Side-chain swaps in a minibinder for a YVTN family beta-propeller repeat protein

The target was a 40-residue YVTN family beta-propeller repeat protein from Actinomycetes, possibly represented here by a single domain.

Target sequence: MIDTATNTVIATIPVGNAPRGVAFSPGGTRAYVTNRSDDNVSVIDTATNTVIATIPAGDGPSEVAVTPGGTRAYVTNQTSGDVTVIDTATNTVITTIPTGASPTGVAVTLGGTRAYVANFNSGTVSVINTATDTVEATLGAGVNPDYVAIANVP

Starting binder sequence: MRRVRMRKENAKRLFERLEARLPEIPGGPVDLLLVASPGDEAEFVFIDLENLDLEAFLEALEKAFEEIEDEEDLEEDFEALIRFLEENQ

Predicted complex (target, then binder):
């Protein structure tokens, strides 16, 4: 587990916790780890370091972000071109959101109202409304994005 | 256009310092995105830029810049961001 590129080092990335396959719940009691080869997400109890659930995702899950309220997780599925939305209370899939080609980076706003997804092969960023779990806008990127981070003026 | 392209390392350093200051700025909501590629390029993207209190934001940006040690091309990227903001208010 330890030597995945980002599973234990998220807190050292200076532009926030923009995970590469690991995200922590608020308070740090749970970790969500994408398993790219197995097409699922492991839920880890951080107090015991044990896997307490395994949640199916789409094809080629890449990154995961947890809402600041801790109620949802958004998992980018690079191969299938969509995002799996997880209910963290039940560890079940709520829905799957089509985005763009090869989504990789995902981040959720501090208020928890939007998620932004970098679609590498499409060269776009999808703007997801977290209340409805739908794409409300698609922004062109001047680059092929694989990373997104967010700061807010509230 | 709501984006400013710059070198990725410069964008990251400015973003880190701005993120700490943005909750104190009036004139929202505005989302500031750092969007990066595997190469050396990144963009700042502003959502709802018209809501931004430009003078307050420029003050925060200047303070963020002053805290960063001299880096190659940082001043160029900073001035490009300033110019973008002044041209797009």
């Amino acid at each position: 587990m330890i030597d995945t590129a980002t599973n234990t080092v998220i807190a050292t990335i200076p532009v926030g916790n923009a995970p590469r396959g690991v995200a922590f719940s608020p308070g740090g009691t749970r970790a969500y780890v994408t398993n790219r080869s197995d097409d699922n997400v492991s839920v880890i109890d951080t107090a015991t370091n044990t896997v307490i659930a395994t949640i199916p995702a789409g094809d080629g899950p890449s990154e995961v972000a947890v809402t600041p309220g801790g109620t949802r997780a958004y998992v980018t599925n690079q191969t299938s071109g969509d995002v799996t939305v997880i209910d963290t209370a039940t560890n079940t899939v709520i829905t799957t959101i089509p985005t763009g080609a090869s989504p990789t980076g995902v981040a959720v706003t501090l208020g928890g109202t939007r998620a932004y997804v970098a679609n590498f092969n499409s060269g776009t960023v999808s703007v997801i409304n977290t209340a409805t779990d739908t794409v409300e806008a698609t922004l062109g990127a001047g680059v092929n994005p694989d990373y997104v981070a967010i700061a807010n003026v509230p | 256009m709501r984006r400013v392209r710059m070198r990725k390392e410069n964008a990251k350093r400015l973003f880190e310092r701005l993120e700490a200051r943005l909750p104190e700025i009036p004139g929202g909501p505005v989302d500031l995105l750092l969007v990066a590629s595997p190469g050396d390029e990144a963009e700042f993207v502003f959502i709802d830029l018209e809501n931004l209190d430009l003078e307050a934001f420029l003050e925060a940006l200047e303070k963020a810049f002053e805290e960063i040690e001299d880096e190659e091309d940082l001043e160029e990227d900073f001035e490009a961001l300033i110019r973008f903001l002044e041209e797009n208010q």

All structures and outcomes below were computed, and none was tested experimentally.

Round 1 placed valine, isoleucine, arginine and lysine in place of the binder's Arg5, Phe15, Pro38 and Asp48, respectively. The predicted effect was strongly negative, and the starting design remained the baseline. Arg5 had hydrogen-bonded to the backbone of target Gly142, Phe15 had covered target Ala149, Ile150 and Ala151 from the first helix, and Pro38 had rested against target Phe120 and Asp146. The variant could not be placed reliably. Reduced nonpolar cover or repulsion between Lys48 and target Arg114 may have contributed.

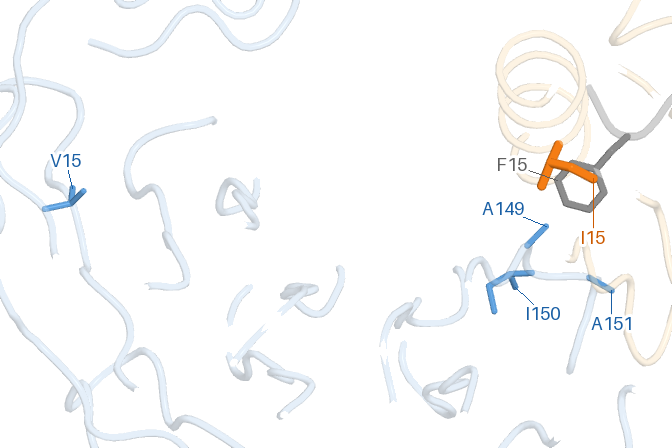
Isoleucine in place of Phe15 near target Ala149, Ile150 and Ala151, with the old side chain gray, the new one orange and target residues blue. Dashes in these pictures mark polar contacts in a single prediction; the description keeps to bonds found in a majority of the models.

Round 2 tried glutamate in place of Asp31 and alanine in place of Asp77. The calculation disfavored the pair, which was dropped. On the binder's second strand, Asp31 had formed a salt bridge with target Arg114 and hydrogen bonds with target Tyr116 and Asn152. Glu31 kept the Arg114 and Tyr116 interactions and reached target Thr109, but lost Asn152 and Ile150, suggesting that the longer acid fitted less well. Position 77 lay away from the interface.

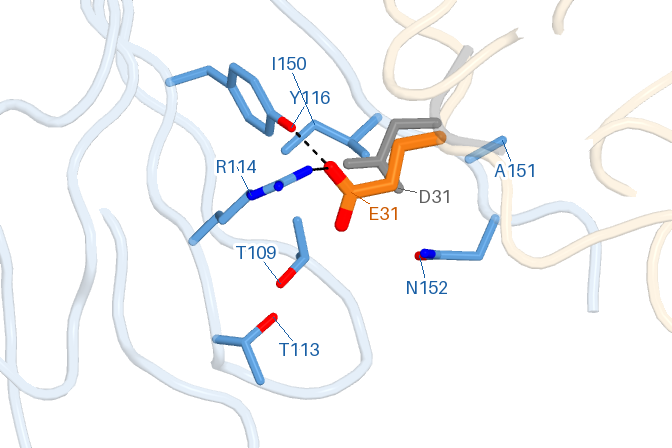
Glutamate in place of Asp31, with target Thr109, Arg114, Tyr116 and Asn152.

Round 3 introduced glycine in place of Glu16, isoleucine in place of Glu19, leucine in place of Val30 and threonine in place of Asp48. This set was expected to hurt and was not kept. Leu30 preserved the backbone pairing and packing with target Val153, but Ile19 only grazed target Ala151, Thr48 lost touch with target Arg114, and the binder's Asp31 lost its bond to target Asn152. Glycine may also have destabilized the first helix.

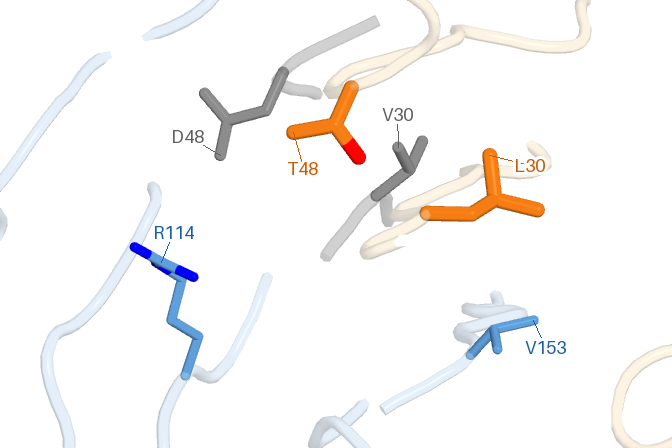
Leucine in place of Val30 and threonine in place of Asp48, with target Arg114 and Val153.

Round 4 put glycine in place of Ile25 and glutamate in place of Pro26, in the loop before the second strand. The predicted effect was positive, and the variant became the baseline. Ile25's packing against target Val153 was lost, but the binder's Leu32 now met that residue, and Glu26 formed a backbone hydrogen bond with target Gly111. Glycine adds flexibility, and replacing proline frees a backbone amide, so the loop may have settled more easily against the target.

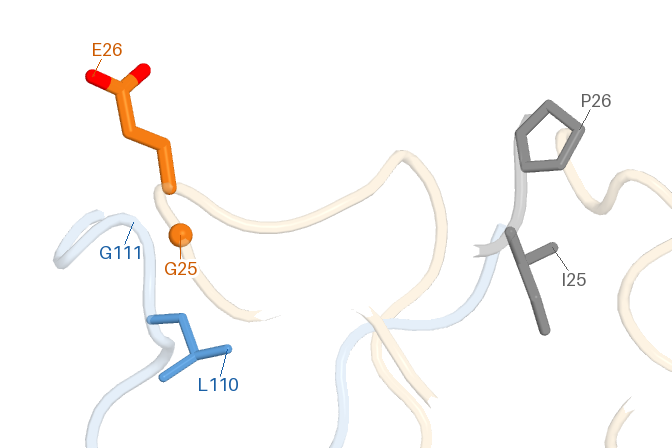
Glycine in place of Ile25 and glutamate in place of Pro26 near target Leu110 and Gly111, with the old binder laid onto the new pose.

Round 5 placed serine in place of Pro29, leucine in place of Glu43 and glutamine in place of Val45. The calculation favored these swaps, and all were carried forward. Pro29 had leaned on target Pro154, whereas Ser29 paired with the backbone of target Val153, and the binder's Gly28 and Val30 gained bonds to target Asn152. On the third strand, formerly glancing contacts gave way to Leu43 packing against target Ala141 and Gln45 hydrogen-bonding to the backbone of target Gly140. Either region could have supplied the gain.

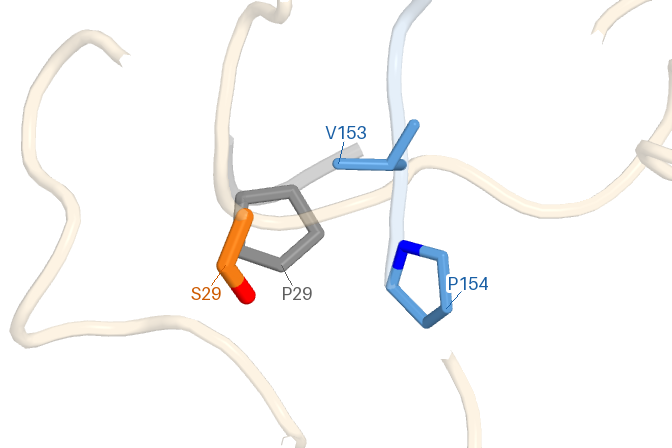
Serine in place of Pro29, with target Val153 and Pro154.

Round 6 combined valine in place of Glu19, glutamine in place of Leu22, alanine in place of Val35 and leucine in place of Ser37. They were expected to hurt badly, and the baseline stood. No dependable pose emerged. Leu22 had lain against target Val153 and Val35 against target Val125, so a polar residue at one and a smaller residue at the other plausibly weakened hydrophobic packing.

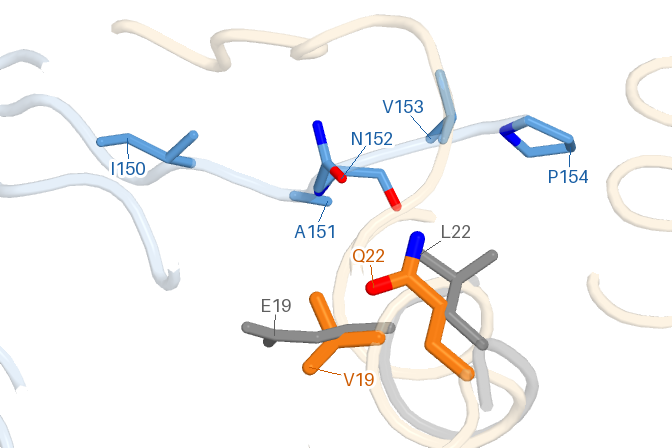
Glutamine in place of Leu22 and valine in place of Glu19 near target Ile150 to Pro154, with the variant laid onto the earlier pose.

Round 7 used valine in place of Glu19, valine in place of Gly25, tryptophan in place of Gly27 and glutamate in place of Ala80. The combination was expected to help and became the baseline. Where Gly27 had only brushed target Asn152, Trp27 hydrogen-bonded with it and packed against target Pro154, a good partner for an aromatic ring. Val19 and Val25 touched the target lightly and Glu80 made no lasting contact, making tryptophan the likeliest contributor, though it was not tested alone. The gain came despite the loss of Asp31's salt bridge to target Arg114.

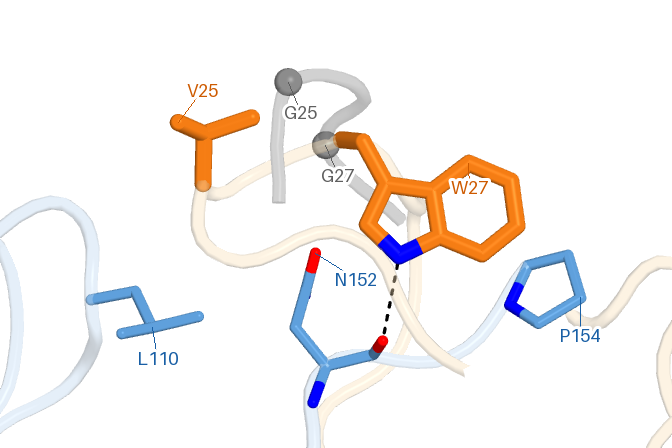
Tryptophan in place of Gly27 and valine in place of Gly25 near target Leu110, Asn152 and Pro154, with the old binder laid onto the new pose.

Round 8 tested valine in place of Leu33 and phenylalanine in place of Pro38. The calculation strongly disfavored the pair, and it was discarded. Leu33 had spanned target Tyr116, Val148 and Ile150, while the shorter valine reached only Tyr116, probably leaving that hydrophobic patch underfilled. Phe38 still met target Phe120 and gained a backbone bond to target Asn144, but lost Asp146. The binder's Glu26 also came away from target Leu110 and Gly111.

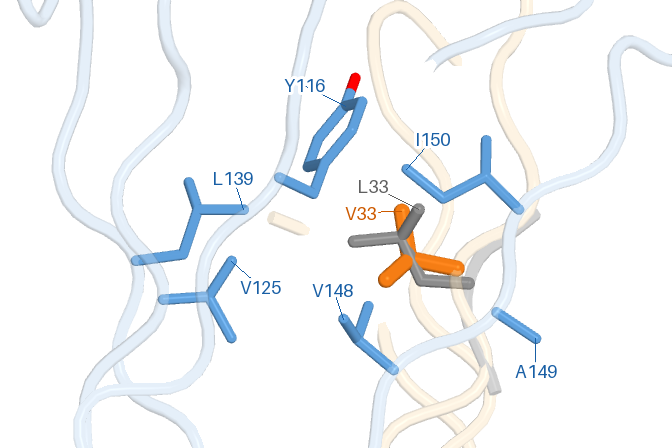
Valine in place of Leu33, with target Tyr116, Val148 and Ile150.

Round 9 put alanine in place of Arg3 and leucine in place of Lys12. The predicted effect was negative, leaving the baseline unchanged. From the first strand, Arg3 had hydrogen-bonded to the backbone of target Gly140, which alanine's side chain cannot do. Lys12 had reached target Gly16, and leucine did not. Glu26 again lost its hold, and these losses apparently outweighed new packing by the binder's Leu22 against target Ala151 and Asn152.

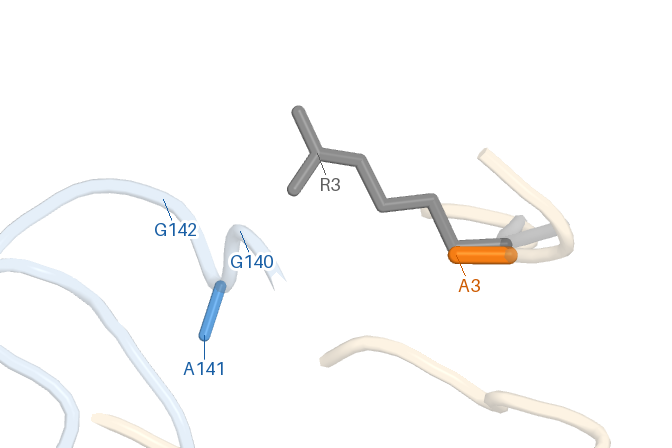
Alanine in place of Arg3, with target Gly140, Ala141 and Gly142.

Round 10 introduced alanine in place of both Leu22 and Ser37, serine in place of Asp48 and valine in place of Phe57. A large negative effect was predicted, and none was retained. The binding pose became uncertain. Asp48 had by then formed a salt bridge with target Arg114, and Phe57, on the second helix, had covered target Val153 and Pro154. Losing that charge and aromatic surface offered a likelier explanation than the light contacts at positions 22 and 37.

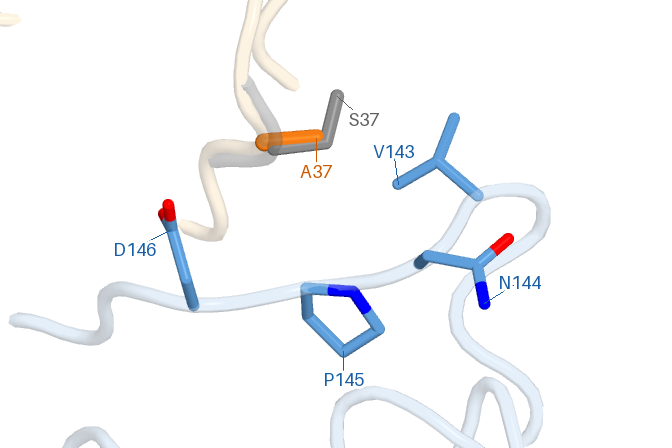
Alanine in place of Ser37, with target Val143 to Asp146.

Round 11 tried histidine in place of Glu24, proline in place of Ser29, tyrosine in place of Leu33 and glutamate in place of Gln45. These were expected to hurt considerably and were set aside. No reliable complex was modelled. Proline lacks the amide hydrogen that Ser29 could offer target Val153, and glutamate cannot ordinarily donate a hydrogen bond to target Gly140 as glutamine could. Tyrosine may also have crowded the patch that leucine filled.

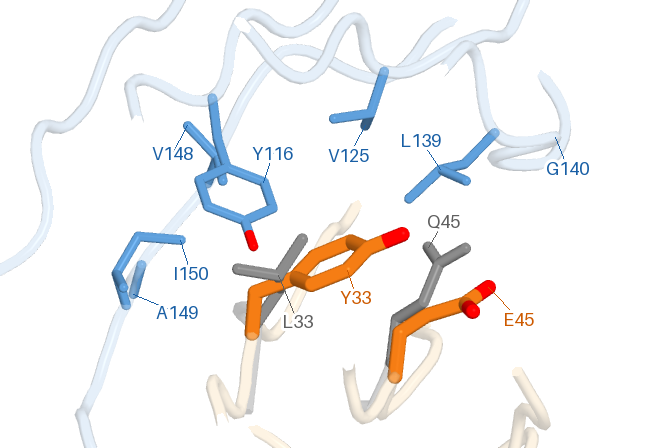
Tyrosine in place of Leu33 and glutamate in place of Gln45, with target Tyr116, Leu139, Gly140, Val148 and Ile150.

Round 12 placed leucine in place of Val19, tyrosine in place of Ala36 and tryptophan in place of Ser37. The variant was heavily disfavored by the calculation and was dropped. Its position on the target was unresolved. Ala36 had paired with the backbone of target Asp146 and Tyr147, with Ser37 skimming the adjoining loop, so large rings at the end of the strand may have obstructed this close approach.

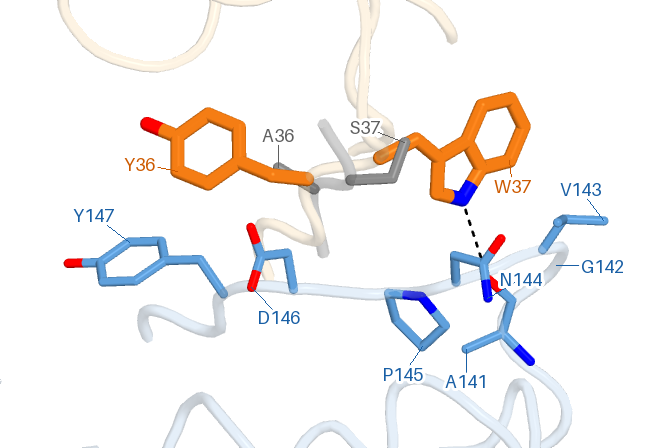
Tyrosine in place of Ala36 and tryptophan in place of Ser37, with target Val143 to Tyr147.

Round 13 combined leucine in place of Phe15, isoleucine in place of Val30 and glutamate in place of Asp31. Although each swap was conservative, the predicted effect was sharply negative, and the baseline was kept. There was no trustworthy pose to inspect. The original residues had together engaged target Ala149 through Val153, suggesting that this stretch was sensitive to side-chain shape as well as chemistry.

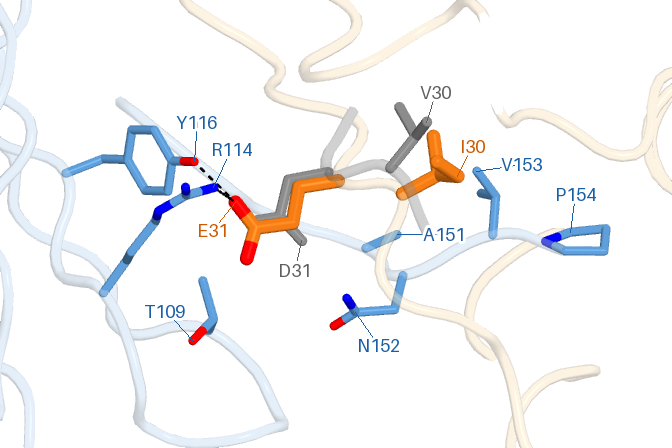
Glutamate in place of Asp31 and isoleucine in place of Val30, with target Arg114, Tyr116, Asn152 and Val153.

Round 14 put proline in place of Glu24 and valine in place of Ile47. The predicted effect was neutral, and the swaps were not adopted. Pro24 grazed target Leu110 as glutamate had, and Val47 still packed against target Tyr116. The binder's Asp31 regained its salt bridge to target Arg114 without evident benefit.

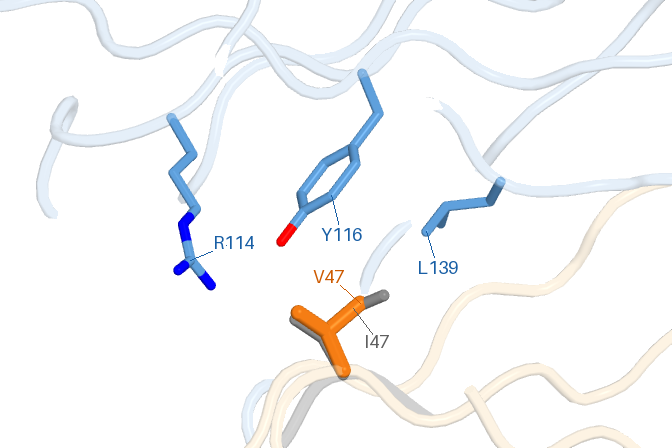
Valine in place of Ile47, with target Arg114, Tyr116 and Leu139.

Round 15 tested histidine in place of Asp31 and phenylalanine in place of Leu33. The pair was expected to hurt severely and was rejected. The variant could not be positioned with confidence. Asp31 had hydrogen-bonded to target Tyr116 and Asn152, and both original residues had fitted against target Tyr116 and Ile150. Bulkier rings there may have pushed the paired strands apart.

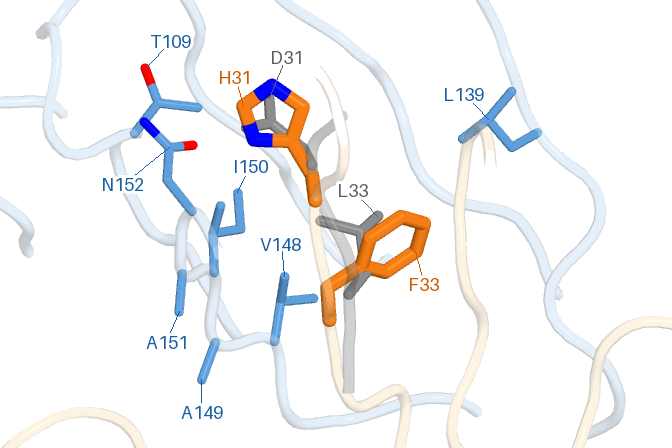
Histidine in place of Asp31 and phenylalanine in place of Leu33, with target Val148 to Asn152.

The best design came from round 7 and included the swaps accumulated in rounds 4, 5 and 7. It was predicted to be far better than the start, with a confidently modelled interface.

Final binder sequence: MRRVRMRKENAKRLFERLVARLPEVEWGSVDLLLVASPGDEALFQFIDLENLDLEAFLEALEKAFEEIEDEEDLEEDFEELIRFLEENQ

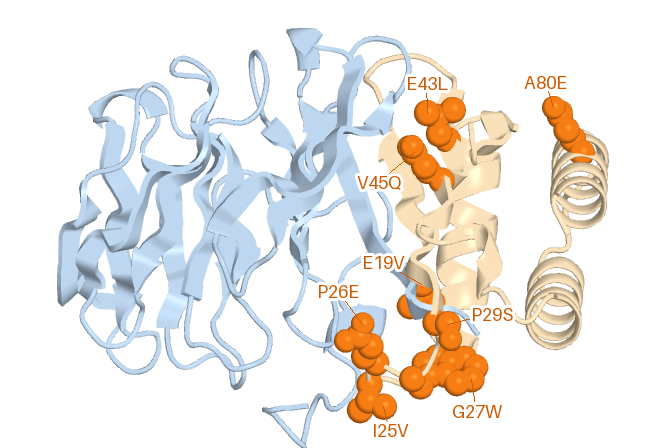
The whole final complex, with the target pale blue, the binder pale orange and side chains that differ from the start as orange spheres.

Overall, the predictions favored a binder whose second strand, from Ser29 to Ala36, paired with the backbone of target Asp146 to Val153. Along it, they favored a non-proline residue at 29, a short acid at 31 for target Tyr116 and Asn152, leucine at 33 for target Tyr116, Val148 and Ile150, valine at 35 for target Val125, and small residues at 36 and 37 followed by Pro38. Around it, the favored design used aromatics at binder position 15 for target Ala149 to Ala151 and at 27 and 57 for target Pro154, hydrogen-bond donors at 3 and 45 for target Gly140, leucine at 43 for target Ala141, Glu26 against target Gly111, and an acid at 48 for target Arg114. Variants that resized positions 31 or 33, added bulk at 36 and 37, or trimmed Phe15 or Phe57 were disfavored. Because every round combined swaps, these preferences for individual positions remained inferences.